Biochemist: The target is ribonuclease HI from Deferribacterales: MNKKKIKIFTDGACSGNPGPAGIGFVIYDEDDNVIKECSEYLGEATNNIAEYTALIKALESIKDKKHYKLIIYSDSELLVKQIKGVYKVKNKNLKKLYDKVLELIQGVDFELIHIPREDNSYADKLAKKAIEDGYKSTTFK

The starting design is a 68-residue minibinder: SQELDDAFKPIVKSLFRQSRFREAERLFHLVSRKKPYSDIRFELLLLFDEVFFEKVENGEIHGAKSNQ

A model of the two together, with the target as the first chain:
């Protein structure tokens, strides 16, 4: 049985590192229709915390993940390498986020693909909008 | 080179621990401009995470929203 594919684009953004952070994600069906999108302010975070949080929130938003093949796109090379086991997660607090991702993908048919930032523009826009909306006084640069 | 990368890491860490975040970020960007230093770029990013979490635990920074 061929599972339906859905495409997930995630991005975390920070105004400074650390700094005001936001996440964005968008989920497309096989026909490239938007199923779901999210823009959420995080408060203070690092780039890596934001990137992991964006992925976690995107995965949490999908009920019945096991009915799909998830094609997940991220422009964070470090995150992708860590999830694939190429680069170790040593920090215990970052490892909590890493372990949450592993829990959410347990038994799920997925691919995780690193893409250039310019190919992730919509998720990036959602993440940056989250910072602007969450701060009210922040001017986008 | 690995020797050059190892020279920058303690400096960035010291600046970050002193809450001199802009200076640490500027030095990080200068070091990261050289493509042969991809591993040092990852180590510096992880260092920002490490010290950030330390400061959150100490009450010096209010952390990111909890992910449930």

Where do they meet?

Structural biologist: Mostly along the binder's third helix. Its Phe42 lies against the target's Glu77, Leu78, Lys81 and Tyr87, its Asp49 hydrogen-bonds to Thr46 and Asn48, and its Phe52 and Phe53 share the target's Ile49. The binder's tail runs beside the target strand carrying Leu42 and Glu44. These structures, and the effect of every swap, are computed predictions rather than measurements.

Biochemist: With that as the baseline, what do D39E and F53D do together in helix 3?

Structural biologist: The modelled interaction gets far weaker. The binder's Asp39 has no steady contact, but Phe53 rests on the target's Ile49, Asn93 and Leu94. The mutant cannot be placed reliably. A charge on that largely hydrophobic patch is the likely problem, though the swaps aren't separated here.

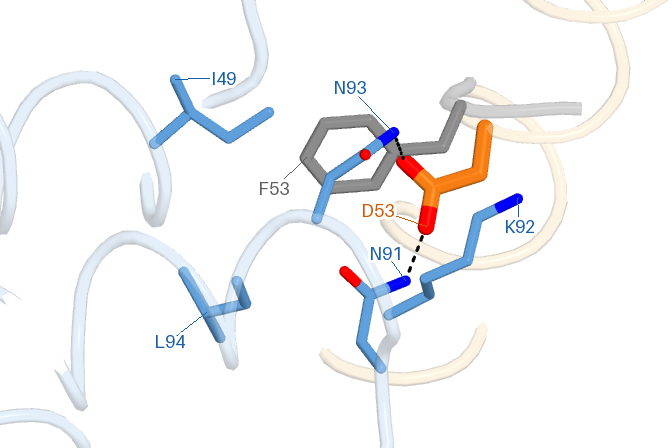
F53D, with the old side chain gray, the new one orange, and target residues including Ile49, Asn93 and Leu94 blue. These views use one predicted model apiece and draw its polar contacts as dashes; the text goes by what most predictions agree on, which may be fewer bonds.

Biochemist: What about Q68H, at the tip of the binder's tail?

Structural biologist: Predicted binding is essentially unchanged. Neither glutamine nor histidine holds a contact with the target, and the baseline keeps Gln68.

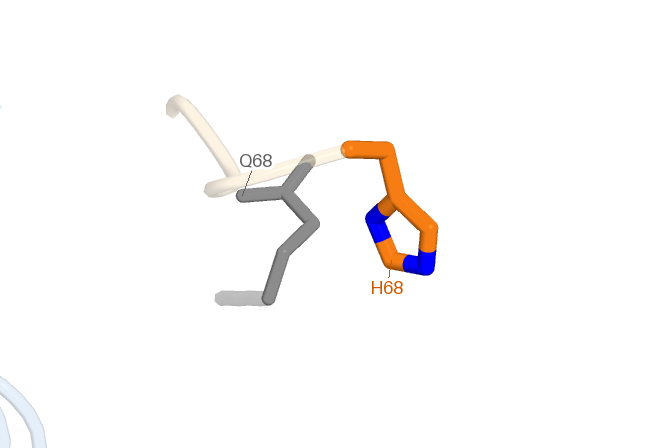
Q68H, with the old binder laid onto the new pose and no target residue near enough to draw.

Biochemist: And E25Y in helix 2, with E50H in helix 3?

Structural biologist: That mutant is expected to be a weaker binder. In the baseline, Glu25 grazes the target's Gly16 and Asn17, and Glu50 brushes Asn91. The mutant's placement is uncertain, and such light contacts don't reveal which swap is responsible.

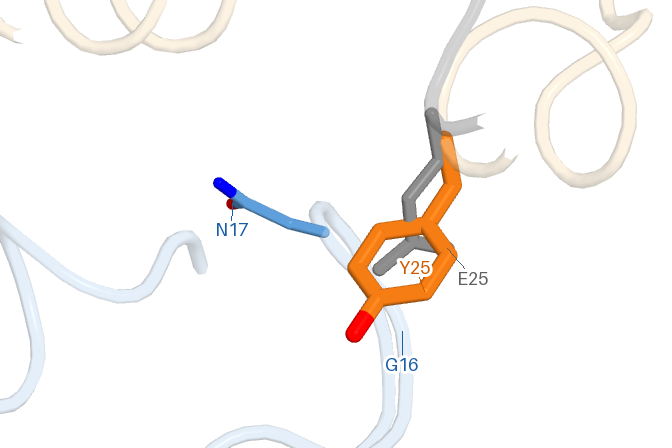
E25Y beside the target's Gly16 and Asn17.

Biochemist: How does F53Y fare?

Structural biologist: The modelled interaction stays about level, so Phe53 remains. Tyrosine still lies against the target's Ile49 and Asn93, though no longer Leu94. Keeping the aromatic ring seems to preserve enough packing.

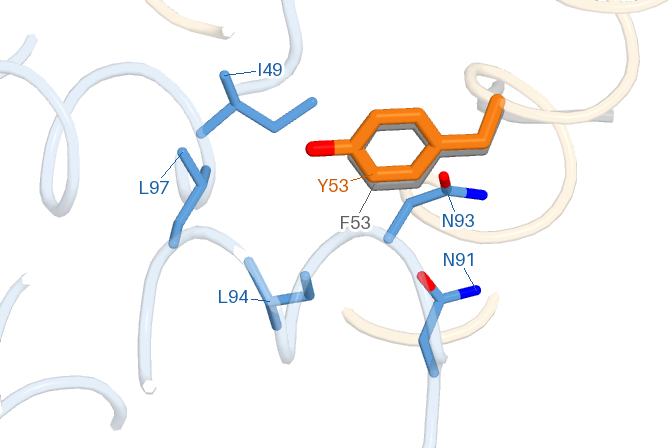
F53Y among the target's Ile49, Asn91, Asn93, Leu94 and Leu97.

Biochemist: And F53N?

Structural biologist: It is expected to be a much weaker binder, with no dependable pose. Asparagine is small and polar, and probably cannot cover the target's Ile49 and Leu94 as the ring does.

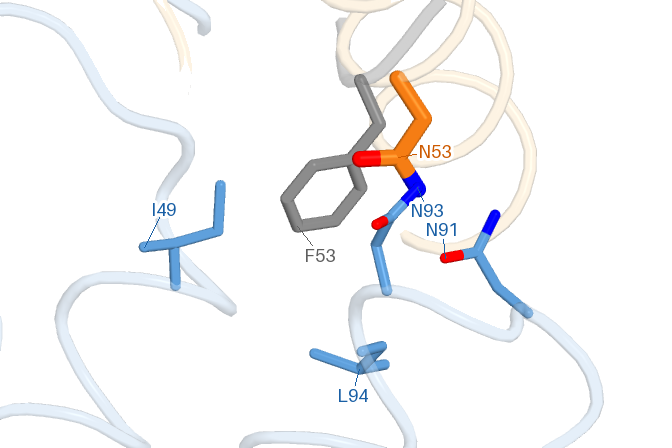
F53N laid onto the baseline pose, near the target's Ile49, Asn91, Asn93 and Leu94.

Biochemist: What does F53L do?

Structural biologist: The modelled interaction gets weaker, and the pose is again uncertain. Leucine costs less than asparagine, which suggests that hydrophobicity helps, but that the patch around the target's Ile49 prefers a broad, flat ring.

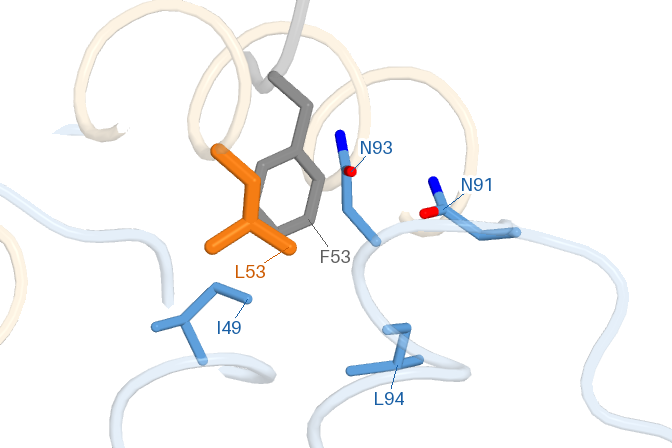
F53L with the target's Ile49, Asn91, Asn93 and Leu94.

Biochemist: Suppose we combine L45Q in helix 3 with K65F in the tail.

Structural biologist: Then the modelled interaction gets far stronger, and both swaps enter the baseline. The binder's Leu45 only skims the target's Asn17, Asn48 and Leu78, whereas Gln45 settles against Leu78. Lys65 contacts the target's Leu42, while Phe65 also reaches Ile49 and Thr53, and its backbone hydrogen bond moves from Leu42 to Glu44. Elsewhere, the binder's Asp39 now meets the target's Tyr87, which loses its hydrogen bond to the binder's Glu43. The new ring plausibly anchors the tail on hydrophobic surface, but neither swap can be credited alone.

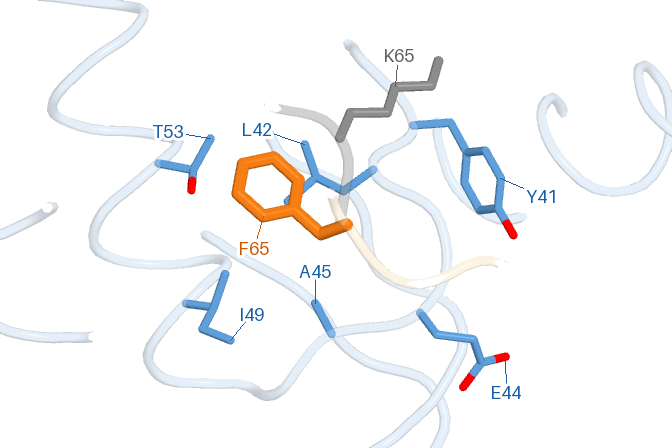
K65F with target residues including Leu42, Glu44, Ile49 and Thr53.

Biochemist: On that baseline, what about D39E by itself?

Structural biologist: A weaker binder is expected. Asp39 leans on the target's Tyr87, while glutamate finds no lasting contact. The binder's Glu25 also leaves the target's Asn17, although Phe53 regains the target's Leu94. With the charge unchanged, the extra length is the likely difficulty.

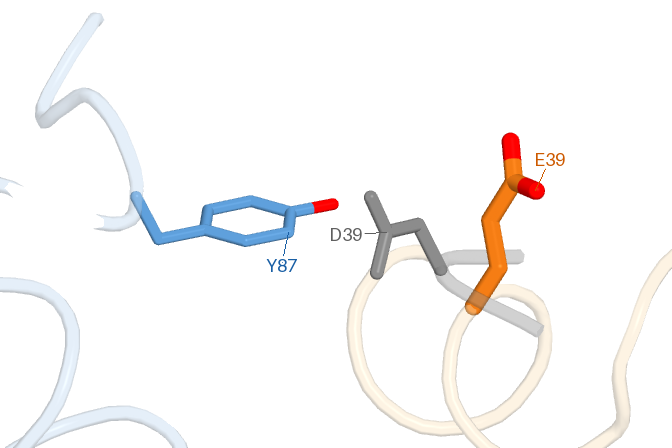
D39E next to the target's Tyr87.

Biochemist: What happens with F42W, also in helix 3?

Structural biologist: The modelled interaction weakens sharply. Phe42 fits among the target's Glu77, Leu78, Lys81 and Tyr87, where even the charged residues offer nonpolar stems. Tryptophan gives no trustworthy pose, perhaps because its double ring is too bulky for the space.

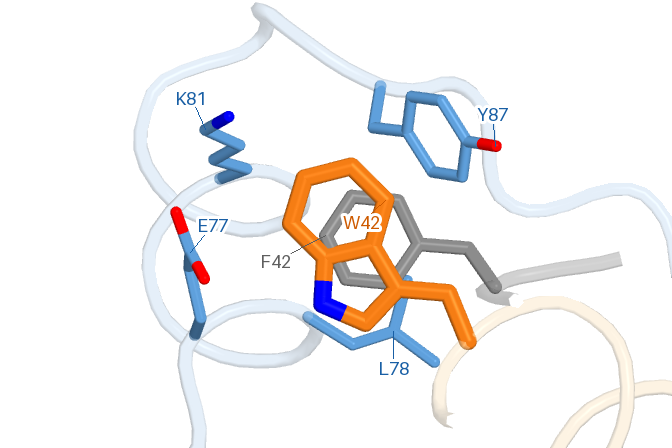
F42W among the target's Glu77, Leu78, Lys81 and Tyr87.

Biochemist: And F52H, further along that helix?

Structural biologist: This mutant is expected to be a far weaker binder. Phe52 spans the target's Pro18, Glu44, Ala45, Thr46 and Ile49, and with histidine no clear arrangement emerges. A smaller, more polar ring presumably covers that surface poorly.

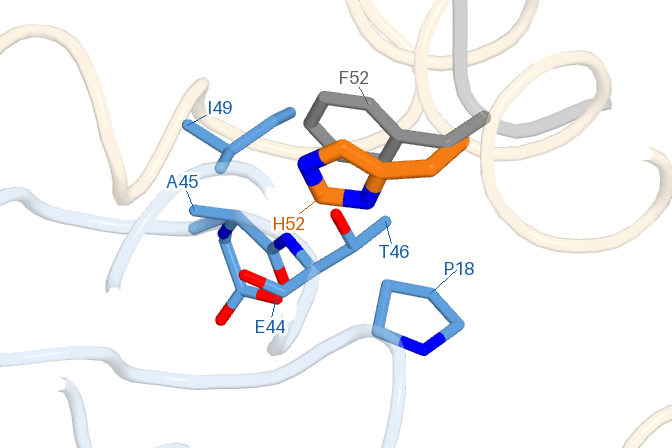
F52H laid onto the baseline pose, with the target's Pro18, Glu44, Ala45, Thr46 and Ile49.

Biochemist: How about D49A, one turn back?

Structural biologist: The modelled interaction becomes much weaker, and the binder has no reliable placement. Asp49 hydrogen-bonds to the target's Thr46 and Asn48. Alanine's methyl group cannot, so those bonds probably help hold the helix in position.

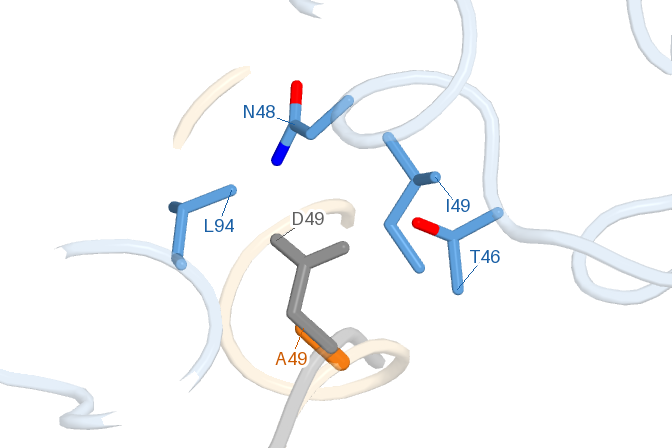
D49A laid onto the baseline pose, near the target's Thr46, Asn48, Ile49 and Leu94.

Biochemist: What does F52Y give?

Structural biologist: It is expected to be a weaker binder. Tyrosine keeps the same target partners and adds a hydrogen bond to the backbone of Glu44. The binder's Phe53 and Phe65 pick up the target's Asn91 and Leu97 respectively, while its Glu25 loses Asn17. These contacts don't readily explain the decline, though partly burying a hydroxyl may cost more than the bond repays.

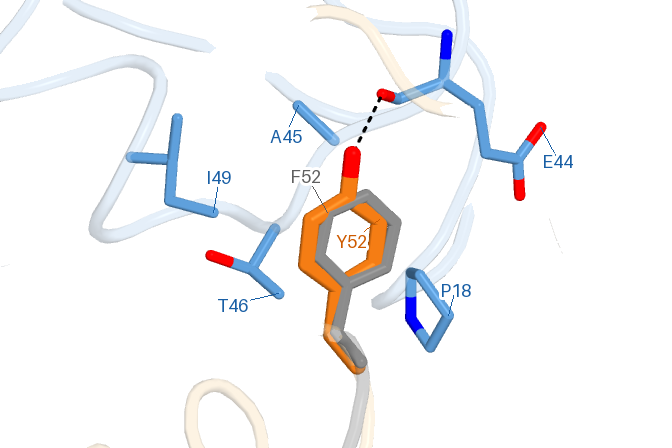
F52Y against the target's Pro18, Glu44, Ala45, Thr46 and Ile49.

Biochemist: And F42V together with I61W in the tail?

Structural biologist: The modelled interaction gets far weaker, leaving the pose unresolved. Valine probably underfills the space Phe42 occupies by the target's Leu78 and Tyr87. But the binder's Ile61 rests on the target's Glu44, and tryptophan could disturb that too, so the cause stays open.

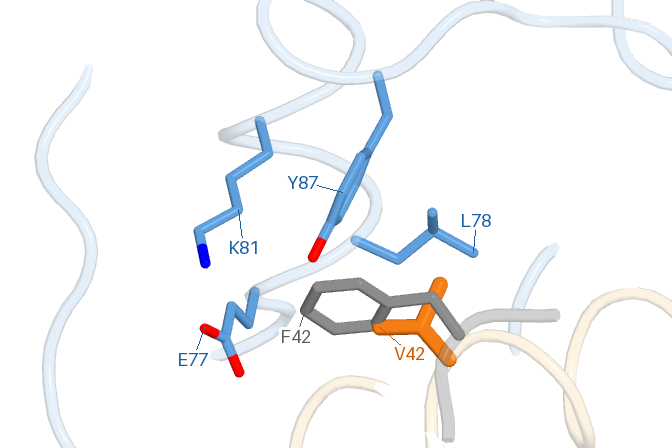
F42V with the target's Glu77, Leu78, Lys81 and Tyr87.

Biochemist: What about K34L in helix 2?

Structural biologist: That is expected to be a stronger binder, and it becomes the baseline. Neither lysine nor leucine steadily touches the target. Elsewhere, the binder's Gln45 gains packing against the target's Asn48, and its Phe21 comes away from Pro18. The effect may be indirect, through the binder's own helices, but the contacts don't establish that.

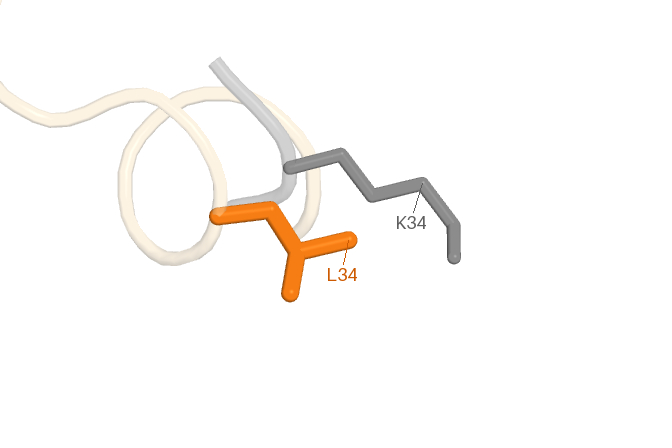
K34L, with no target residue close enough to draw.

Biochemist: And Q45E, in helix 3?

Structural biologist: The modelled interaction gets weaker. In this baseline, Gln45 hydrogen-bonds to the target's Asn48 and sits against both Asn48 and Leu78. Glutamate keeps only the packing with Asn48, although the binder's Phe21 returns to the target's Pro18. Glutamine's amide can donate a hydrogen bond and is easier to bury beside leucine than a carboxylate, which may explain the preference.

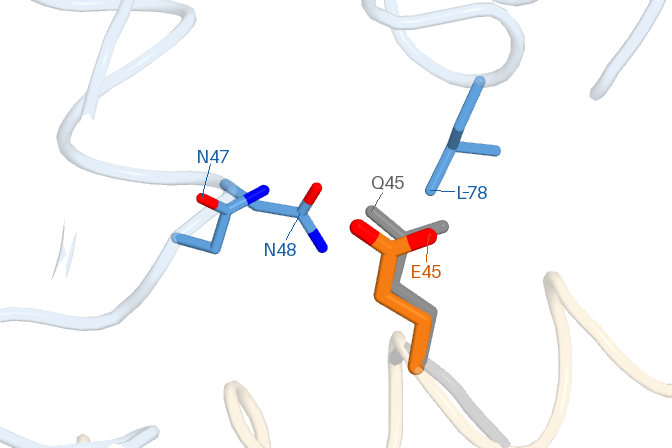
Q45E near the target's Asn47, Asn48 and Leu78.

Biochemist: What does F16L do in helix 1?

Structural biologist: The modelled interaction gets stronger, and the swap is kept. Phe16 touches the target's Pro18 in the starting design but has no steady partner in this baseline, and Leu16 merely grazes the target's Asn17. The gains lie elsewhere: the binder's Phe21 and Phe65 regain the target's Pro18 and Leu42 respectively, and its Gly63 forms a backbone hydrogen bond with Glu44. The smaller side chain may let the binder seat itself better.

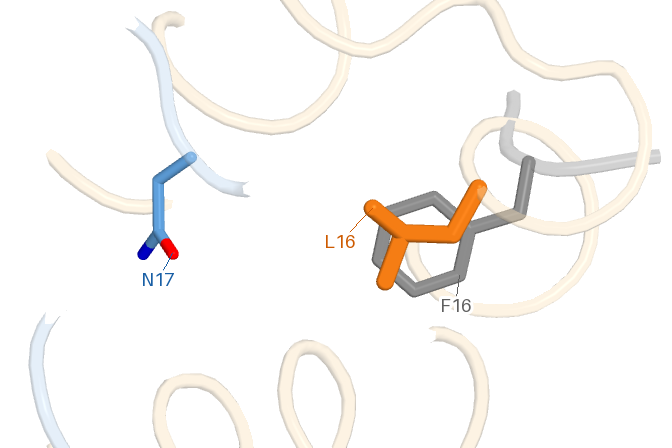
F16L beside the target's Asn17.

Biochemist: So which design comes out best overall?

Structural biologist: The one carrying F16L, K34L, L45Q and K65F. Its interface is predicted with confidence, and it is expected to be a far stronger binder than the start.

Its sequence is: SQELDDAFKPIVKSLLRQSRFREAERLFHLVSRLKPYSDIRFELQLLFDEVFFEKVENGEIHGAFSNQ

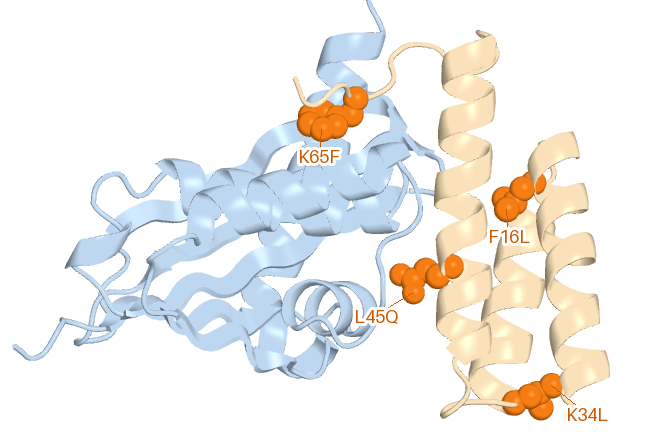
The whole final complex, with the target pale blue, the binder pale orange, and side chains that differ from the start as orange spheres.

Biochemist: What does this target want from a binder?

Structural biologist: The predictions favor a helix with aromatic rings on either side of a polar center. On the binder, that means phenylalanine at 42 for the target's Leu78 and Tyr87, phenylalanine at 52 for Pro18 and Ile49, and phenylalanine or tyrosine at 53 for Ile49 and Asn93. Between them, the binder's Asp49 hydrogen-bonds to the target's Thr46 and Asn48, and its Gln45 to Asn48.

They also favor a short aspartate at binder position 39 and a tail that pairs with the target's strand at Glu44, with Phe65 on the neighboring hydrophobic surface, though that swap's benefit is seen only alongside L45Q. Leucines at binder positions 16 and 34 appear to help indirectly. What to avoid in the binder is losing the ring at 53, enlarging it at 42, making it more polar at 52, removing the carboxylate at 49, or putting glutamate at 39 or 45.